Designing an antibody Fv against a winged helix-turn-helix regulator

The target is a winged helix-turn-helix transcriptional regulator from Thermoplasmata.

Target sequence (residues unprefixed): MIGIDFPEEIKKEMEKKGGWERIKKDVLKKDMKRAEEAIKAIANKRRLRILYALSKQKMCVCMLVDLMGCSYSKCSYHISKLKEAGLIKASKIGNFIIYSLTPLGKRIIKDFEKFKRK

Starting Fv (heavy chain H: and light chain L:, each numbered sequentially): VH: EVQLVESGGGLVKPGGSLKLSCTASGFTFSNYEMSWVRQTPEKRLEWVAFIDNDGELSYYPDTVKGRFTISRDNAENTLYLQMSSLKSEDTAIYYCARESTSGMDYWGLGTTLTVSS VL: DIQMTQSPSSLSASLGGRVTITCKASQDVERILAWYQHKPGKGPRLLIHYADWLLPGIPSRFSGSGSGRDYSFSISNLEPEDVATYYCLQQYNGSSFGAGTKLELK

Structure prediction before any mutation:
């Protein structure tokens, strides 16, 4: 990067941010693992449908299995992926485990509801 | 009537390979997820593979991961289990089972694999 | 892997009696727990899913209960056809069976 004659606008912006080596360090220091996990979790039509269902109603696995028309094995697999990504959470209500969206899950599905075809 | 018929069991030496088949009838095979479950000589039941209805998702317990491969042919109504690097502890009766919203609701009668020197 | 500890390994009970079998999971399985009946020469038969939901056609003398890590299965008014080995199964993460309980009549 030394010796490159950058446009003045780019030079000024780099200087405001503490120079190229500082910018590079800040970018590379950021852990992208969490964001990657979330993106992988939502890149699936069945998991998006589970998130959408939970945006309308808290549900036990029994309700999700009935709604999705899939086995416990398949439903539990998808629930675990969403839970690992921090998009849903479990709460004990009586003798049931009830799933609901986390704040992150709510934000994601709210933005995805804007993906309408016209 | 729902029926599941396993076949392909036999005697194999350690380190060998074998492919099991399960033929399904009495239901729309391509609408159902499937599993393989084995019963050991000690009468323990062990799940060994899962595959979804179109074959896009499959997974295994650590005990068989990398050695067993589940697959299906929906046009032939047939489920498969390809087993390799077989060990004596793989000796068991192997069942295919249909996965439903209620769990594994229909099972075959099983086919026997013996891994022995 | 989730381990299921099933107790007892065997039971002997009288006709018309009641037995109870337990399963303890190594972690919370969130009621994704089933009970199976297995007789020699047949495939396992699903009796109960989601801890306490009977399948259609299963007699009400079979029952289940529990949550979290601790689950129970009971047979009341025992009949000769109840002689079998019984297994619990979790499907919360993978699938894991209990070691089984062999039920015999006195």
């Amino acid at each position: 990067m030394i010796g490159i004659d950058f446009p003045e606008e780019i030079k000024k912006e780099m200087e405001k941010k503490g120079g190229w080596e500082r910018i590079k360090k800040d970018v590379l220091k950021k852990d992208m693992k969490r964001a990657e996990e979330a993106i992988k979790a939502i890149a699936n039509k069945r998991r998006l449908r589970i998130l959408y269902a939970l945006s309308k109603q808290k549900m036990c696995v029994c309700m999700l299995v009935d709604l999705m028309g899939c086995s416990y094995s398949k439903c539990s697999y998808h629930i675990s992926k969403l839970k690992e990504a921090g998009l849903i959470k479990a709460s004990k209500i009586g003798n049931f485990i009830i799933y609901s969206l986390t704040p992150l899950g709510k934000r994601i599905i709210k933005d995805f509801e804007k993906f309408k075809r016209k | 009537e729902v029926q599941l018929v396993e076949s392909g069991g036999g005697l194999v030496k350690p380190g060998g390979s074998l492919k099991l088949s399960c033929t399904a009838s009495g239901f729309t095979f391509s609408n159902y997820e499937m599993s393989w479950v084995r019963q050991t000589p000690e009468k323990r039941l062990e799940w060994v593979a899962f595959i979804d209805n179109d074959g896009e998702l499959s997974y295994y317990p650590d005990t068989v991961k990398g050695r067993f491969t589940i697959s299906r042919d929906n046009a032939e109504n047939t489920l498969y289990l390809q087993m390799s690097s077989l060990k004596s502890e793989d000796t068991a009766i192997y069942y295919c089972a249909r996965e439903s919203t209620s769990g594994m609701d229909y099972w075959g009668l099983g086919t026997t694999l013996t891994v022995s020197s | 892997d989730i381990q299921m500890t099933q107790s007892p390994s065997s039971l002997s009970a009288s006709l018309g009696g009641r037995v109870t079998i337990t399963c303890k999971a190594s972690q919370d399985v969130e009621r994704i727990l089933a009970w199976y009946q297995h007789k020699p020469g047949k495939g396992p038969r699903l009796l109960i899913h989601y801890a306490d939901w009977l399948l259609p056609g299963i007699p009400s003398r079979f029952s289940g209960s529990g949550s979290g890590r601790d689950y129970s299965f009971s047979i009341s008014n025992l009949e000769p056809e109840d002689v079998a080995t019984y297994y619990c199964l979790q499907q919360y993460n993978g699938s894991s069976f209990g070691a089984g309980t062999k039920l015999e009549l006195k």

All structures and effects on binding described here are computed predictions, not measurements.

Step 1. H:Tyr59, in CDR-H2, hydrogen-bonds to the backbone of Ser73 and rests against Tyr77, both in a target helix. How would you characterise the binding outcome of H:Tyr59Met? Prediction: improved binding. Methionine gives up the hydrogen bond but lies against both residues, and its flexible chain probably fits this surface better than a rigid ring. Elsewhere, L:Tyr50 gains a hydrogen bond to the Ile97 backbone and L:Trp53 meets Phe96. The substitution enters the baseline, the best design so far.

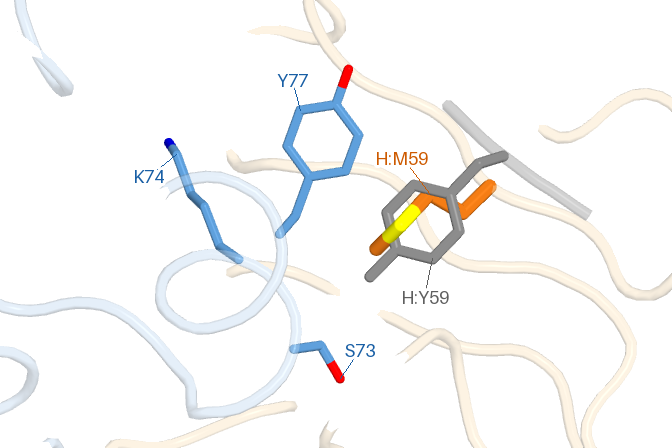
H:Tyr59Met beside Ser73, Lys74 and Tyr77, with the old side chain gray, the new one orange and target residues blue. In every panel, a dashed line is a polar contact in that particular model; some don't hold up in repeat predictions, and the text doesn't count them.

Step 2. H:Glu33, in CDR-H1, hydrogen-bonds to the side chain and backbone of Ser71, in a target loop, and touches Cys70 and Lys74. If the baseline acquires H:Glu33Asp, which way does binding move? Prediction: upward, most likely. Aspartate keeps both bonds and still meets Lys74, although L:Gln91 loses its backbone bond to Ser76. The shorter acid may hold the same partners with less freedom to give up. It is carried forward.

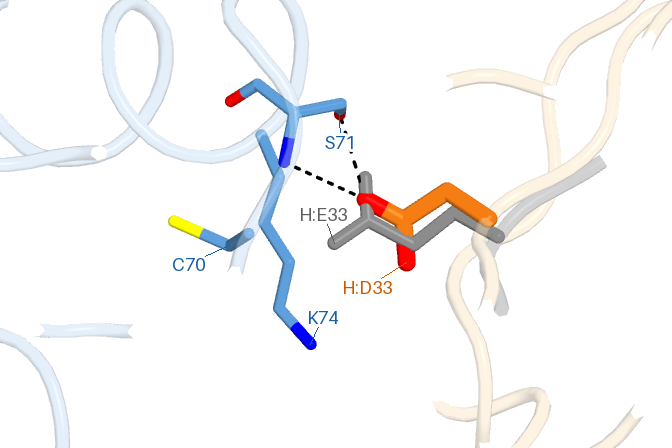
H:Glu33Asp with Cys70, Ser71 and Lys74.

Step 3. L:Asn93, in CDR-L3, has no lasting contact with the target. In short, what is the expected effect of L:Asn93Gly? Prediction: essentially no effect on binding. Glycine makes no contact either, so this side chain appears dispensable. The bond from L:Gln91 to Ser76 returns without evident benefit, and the baseline stands.

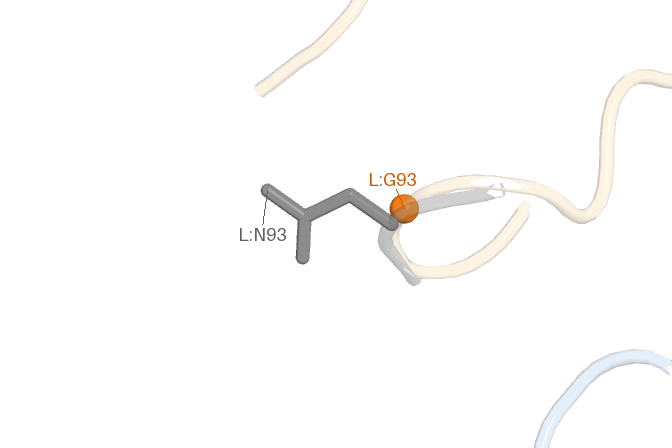
L:Asn93Gly, with no target residue near enough to draw.

Step 4. In CDR-H3, H:Glu99 grazes Ser71 and Ser73, while H:Ser100 brushes Cys70, Ser71 and Tyr72. Do H:Glu99Ser and H:Ser100Leu together improve affinity? Prediction: no, affinity drops sharply. H:Ser99 loses touch with the target and H:Leu100 only skims Ser71. H:Thr101 and H:Ser102 gain contacts with Tyr72, but H:Asp33 no longer nestles against Ser71 and Lys74. The pair may disturb that neighbouring site, though neither substitution can be blamed alone. Both are dropped.

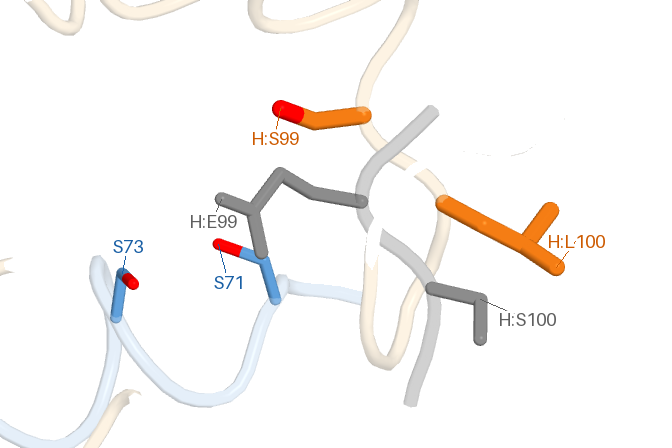
H:Glu99Ser and H:Ser100Leu near Ser71 and Ser73.

Step 5. Neither H:Asn31, in CDR-H1, nor L:Asn93 holds a steady contact with the target. Is a variant with H:Asn31Ser and L:Asn93Gly a poorer binder than the baseline? Prediction: no, an equivalent one. Both replacements also stay clear of the target, which probably explains the indifference, and L:Gln91 again recovers its bond to Ser76. Neither is kept.

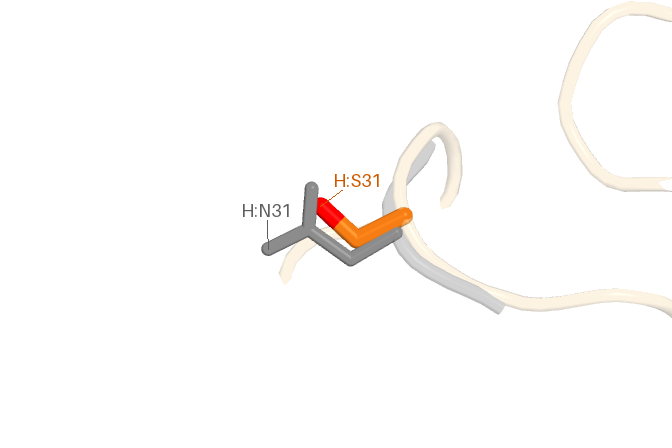
H:Asn31Ser, with no target residue within drawing range.

Step 6. H:Leu57, in CDR-H2, leans on Tyr77, and H:Ser102, in CDR-H3, just reaches Tyr72. How would you describe the outcome of H:Leu57Met with H:Ser102His? Prediction: roughly unchanged binding. Methionine covers Tyr77 and also Lys74, while histidine remains at the fringe of Tyr72. H:Asp33 gains a salt bridge to Lys74. One nonpolar chain seems to stand in for another at H:57, and the baseline is retained.

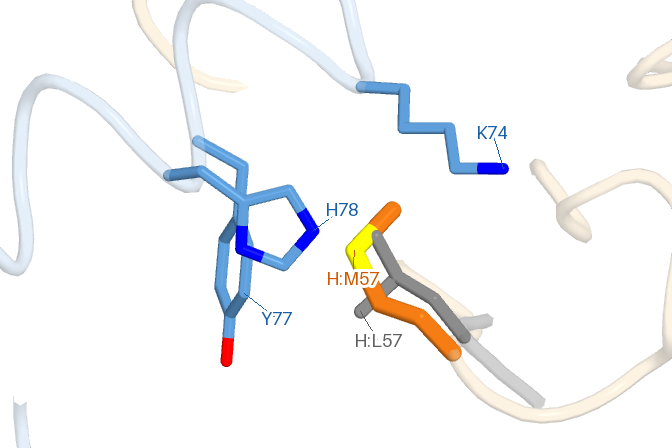
H:Leu57Met with Lys74, Tyr77 and His78.

Step 7. H:Asp33 hydrogen-bonds to the side chain and backbone of Ser71 and sits against Lys74. Were the baseline to acquire H:Asp33Leu, where would binding go? Prediction: downward, most likely. Leucine touches Lys74, but its side chain cannot hydrogen-bond. H:Phe50 loses contact with Lys74 and H:Met59 with Ser73. New bonds from H:Glu99 to Ser73 apparently fail to compensate for those lost at Ser71. Aspartate stays.

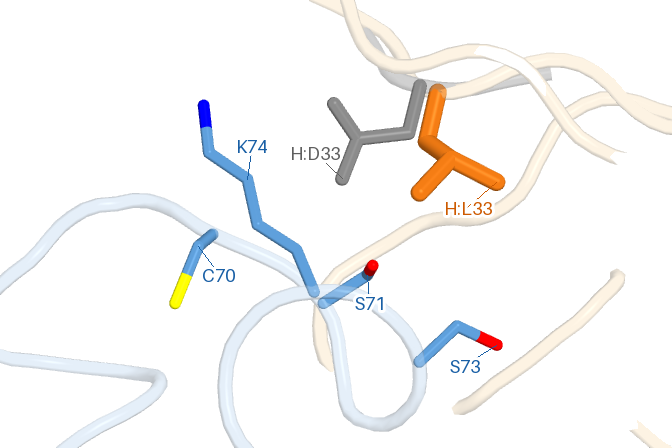
H:Asp33Leu among Cys70, Ser71, Ser73 and Lys74.

Step 8. H:Asp33Trp replaces the same partner of Ser71 and Lys74 with a large aromatic residue. Briefly, what effect is expected? Prediction: greatly diminished binding. Tryptophan lies against Ser73 and Lys74, but the Ser71 bonds are gone and H:Met59 comes away from Ser73. Bulk probably adds a poor fit to the loss of polar pairing. The substitution is discarded.

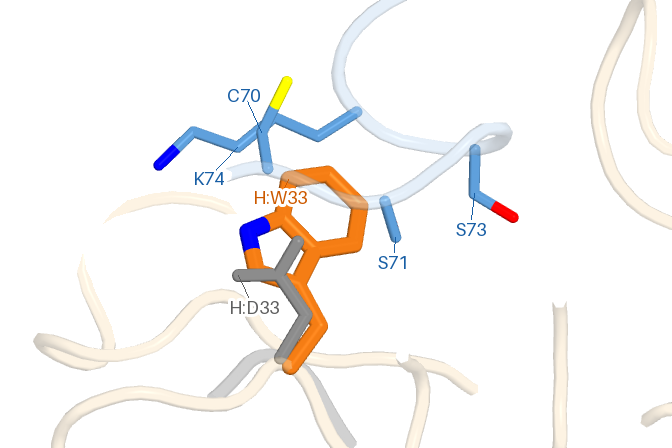
H:Asp33Trp alongside Cys70, Ser71, Ser73 and Lys74.

Step 9. H:Asp33Tyr offers a ring with a hydroxyl group in place of the acid bonded to Ser71. Could you say whether it improves affinity? Prediction: no, affinity falls steeply. Tyrosine contacts Cys70, Ser71 and Lys74 without restoring the bonds. H:Glu99 now bonds to Ser71 and Ser73, but H:Asn53 loses its bond to Lys74 and L:Tyr50 its bond to Ile97. Taken together, the H:33 variants suggest a site suited to a compact carboxylate, and aspartate remains.

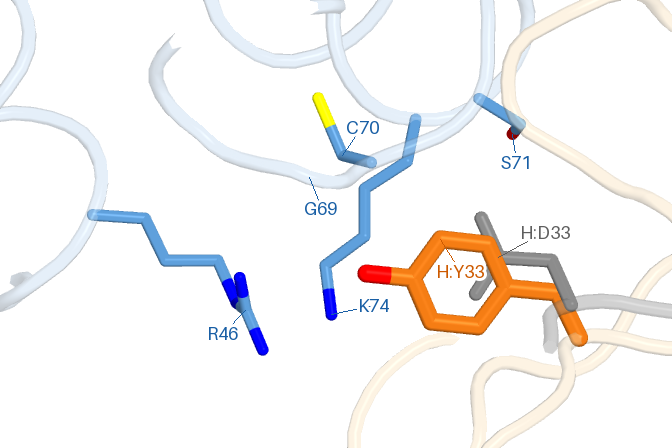
H:Asp33Tyr with Arg46, Cys70, Ser71 and Lys74.

Step 10. L:Ser95, in CDR-L3, makes only glancing contact with Ser73. Is the L:Ser95Arg variant a poorer binder than the baseline? Prediction: yes, much poorer. Arginine does hydrogen-bond to Ser73, and H:Asp33 exchanges close packing on Lys74 for a salt bridge, while L:Tyr50 loses its bond to Ile97. These contacts do not readily explain so large a fall, though a long, charged side chain may be hard to accommodate here. Serine is retained.

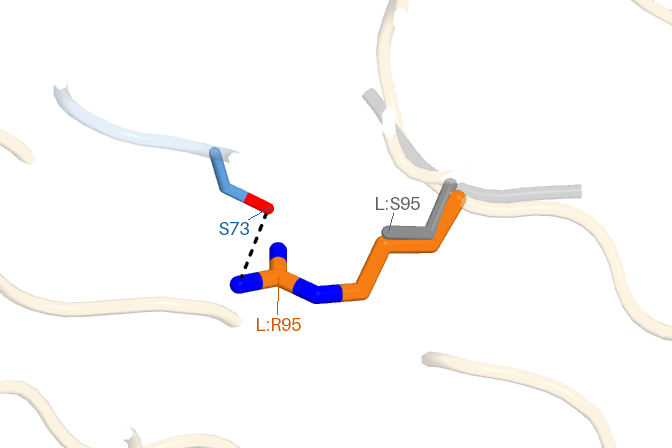
L:Ser95Arg next to Ser73.

Step 11. In CDR-H3, H:Thr101 rests on Val65, in a target helix, and H:Ser102 brushes Tyr72. How would you characterise the outcome of H:Thr101Arg with H:Ser102Arg? Prediction: improved binding. H:Arg101 keeps the Val65 contact and forms a salt bridge with Asp66, while H:Arg102 still only grazes Tyr72. H:Leu57 also settles against Lys74. The new charge pair is the likeliest reason, but the substitutions arrive together, so the credit is uncertain. Both join the baseline.

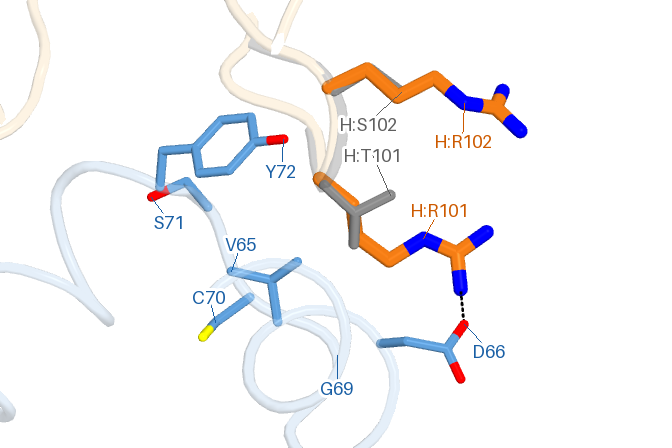
H:Thr101Arg and H:Ser102Arg with Val65, Asp66, Ser71 and Tyr72.

Step 12. H:Ser100 lightly touches Cys70, Ser71 and Tyr72, and L:Gly94, in CDR-L3, skims Ser73. If the baseline takes on H:Ser100Thr and L:Gly94Ser, which way does binding move? Prediction: probably downward. Threonine keeps the same faint contacts, and L:Ser94 has no steady partner. H:Arg101 gains a backbone bond to Tyr72, but the light chain loses contacts with Ile97 and Ser76. Replacing glycine may restrict the loop's shape, although its effect is not isolated. The pair is set aside.

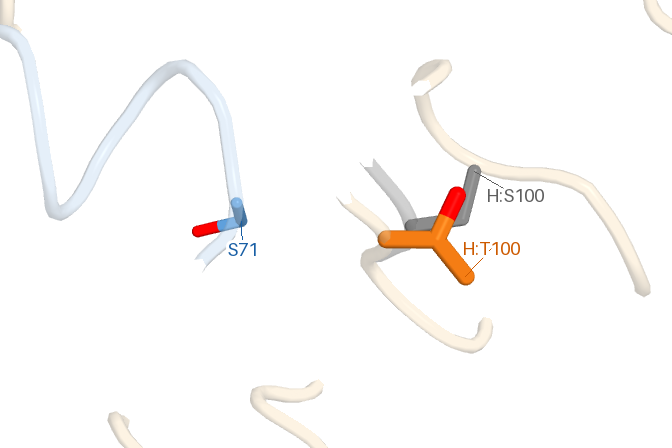
H:Ser100Thr near Ser71.

Step 13. H:Arg101 lies across Val65 and pairs with Asp66. What should H:Arg101Lys do to binding? Prediction: it has little or no effect. Lysine preserves both interactions, which suggests that a long chain ending in a positive charge matters more than the exact end group. The baseline keeps arginine.

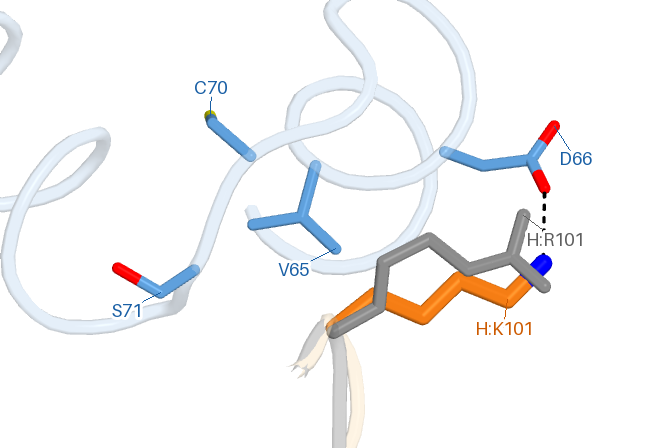
H:Arg101Lys with Val65, Asp66, Cys70 and Ser71.

Step 14. L:Arg31, in CDR-L1, hydrogen-bonds to the backbone of Asn95 in a target loop and lies against that residue and Ile97 in the adjoining strand. Does L:Arg31Gly improve affinity? Prediction: no, affinity drops. Glycine loses these contacts, and the salt bridges from L:Glu30 to Lys83 and from H:Glu56 to Arg46 also disappear. L:Ser67 picks up Asn95, but a side chain at L:31 seems needed to cover this patch. Arginine stays.

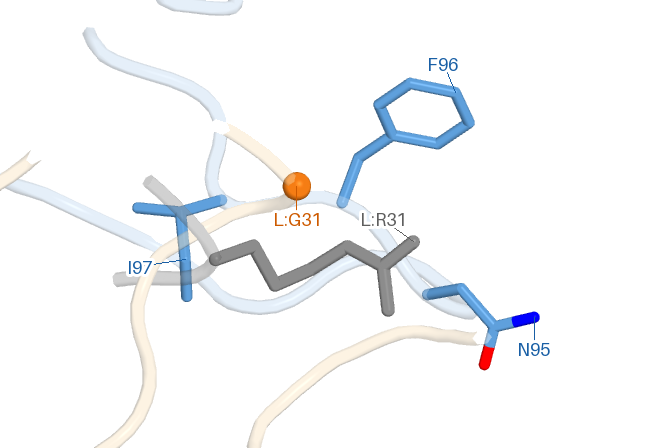
L:Arg31Gly facing Asn95, Phe96 and Ile97.

Step 15. H:Arg102 sits at the edge of Tyr72, and L:Arg31 engages Asn95 and Ile97. Is a variant with H:Arg102Phe and L:Arg31Leu a poorer binder than the baseline? Prediction: no, it is about equivalent. Phenylalanine remains peripheral, while leucine gives up the Asn95 bond and packs against Phe96 and Ile97. Unless the two effects cancel, nonpolar contact can replace that bond, and H:102 needs no positive charge. Neither substitution is adopted.

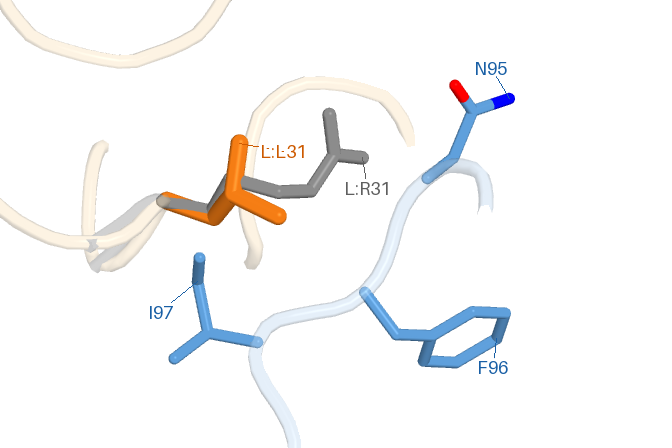
L:Arg31Leu beside Asn95, Phe96 and Ile97.

Step 16. H:Ser100 has only slight contact with Cys70, Ser71 and Tyr72. How would you describe the outcome of H:Ser100Tyr? Prediction: binding is about unchanged. Tyrosine finds Gly69, H:Arg101 gains a backbone bond with Cys70, and H:Glu99 bonds to Ser73, all without a net advantage. Since a large ring is tolerated, size alone at H:100 is unlikely to explain steps 4 and 12. The baseline stands.

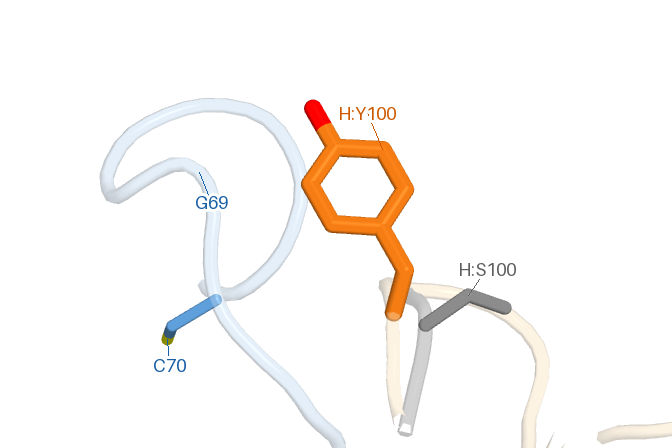
H:Ser100Tyr with Gly69 and Cys70.

Step 17. H:Leu57 packs against Lys74 and Tyr77. Supposing the baseline acquires H:Leu57His, which way does binding go? Prediction: downward, most likely. Histidine keeps only Tyr77. H:Asp52 loses its salt bridge to Lys74, and H:Asp33 gains one while losing its bond to the Ser71 backbone. A polar ring probably covers the hydrocarbon stem of Lys74 less well than leucine or methionine. Leucine is kept.

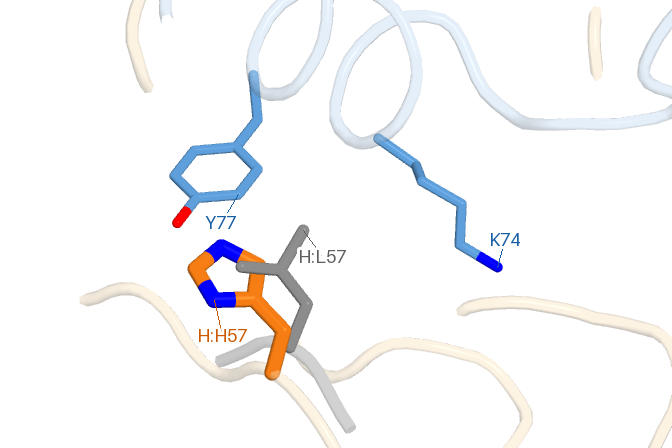
H:Leu57His against Lys74 and Tyr77.

The best design overall is the baseline from step 11, carrying H:Glu33Asp, H:Tyr59Met, H:Thr101Arg and H:Ser102Arg. It is predicted to bind far better than the starting Fv, and its interface is modelled with confidence.

Final sequence: VH: EVQLVESGGGLVKPGGSLKLSCTASGFTFSNYDMSWVRQTPEKRLEWVAFIDNDGELSMYPDTVKGRFTISRDNAENTLYLQMSSLKSEDTAIYYCARESRRGMDYWGLGTTLTVSS VL: DIQMTQSPSSLSASLGGRVTITCKASQDVERILAWYQHKPGKGPRLLIHYADWLLPGIPSRFSGSGSGRDYSFSISNLEPEDVATYYCLQQYNGSSFGAGTKLELK

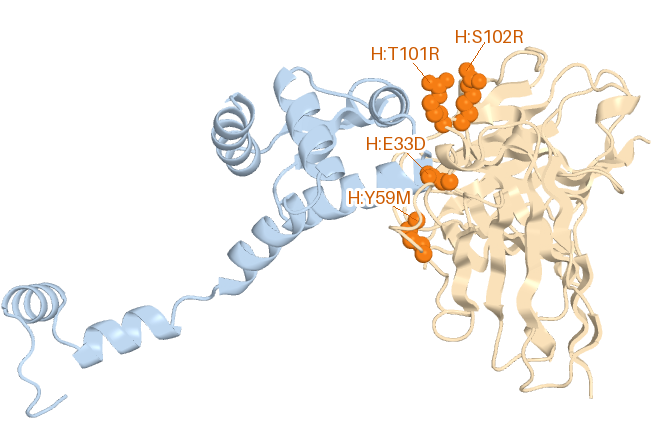
The whole final complex, with the target pale blue, the binder pale orange and side chains that differ from the start as orange spheres.

What does this target want from a binder? Around Ser71 to Tyr77, the predictions favor a short acid at H:33 that bonds to Ser71, with flexible nonpolar side chains nearby: methionine at H:59, and leucine or possibly methionine at H:57. At Val65 and Asp66 they favor arginine or lysine at H:101, providing both packing and a salt bridge. At Asn95 to Ile97 they favor a substantial side chain at L:31, either arginine or perhaps leucine.

Other modelled contacts are never tested by substitution. H:Asp52 pairs with Lys74, H:Asp54 and H:Glu56 with Arg46, and L:Glu30 with Lys83. H:Phe50 lies on Ser73 and Lys74, while L:Ile32, L:His49, L:Tyr50 and L:Trp53 cover the patch formed by Val61, Cys62, Tyr72 and Phe96. H:31, H:102 and L:93 appear tolerant of change.

The predictions disfavor leucine and especially aromatic rings at H:33, histidine at H:57, glycine at L:31 and arginine at L:95. They also disfavor H:Glu99Ser with H:Ser100Leu, and H:Ser100Thr with L:Gly94Ser. Above all, they favor designs that preserve the bonds to Ser71 and the packing around Lys74, since an added contact elsewhere often brings no predicted gain.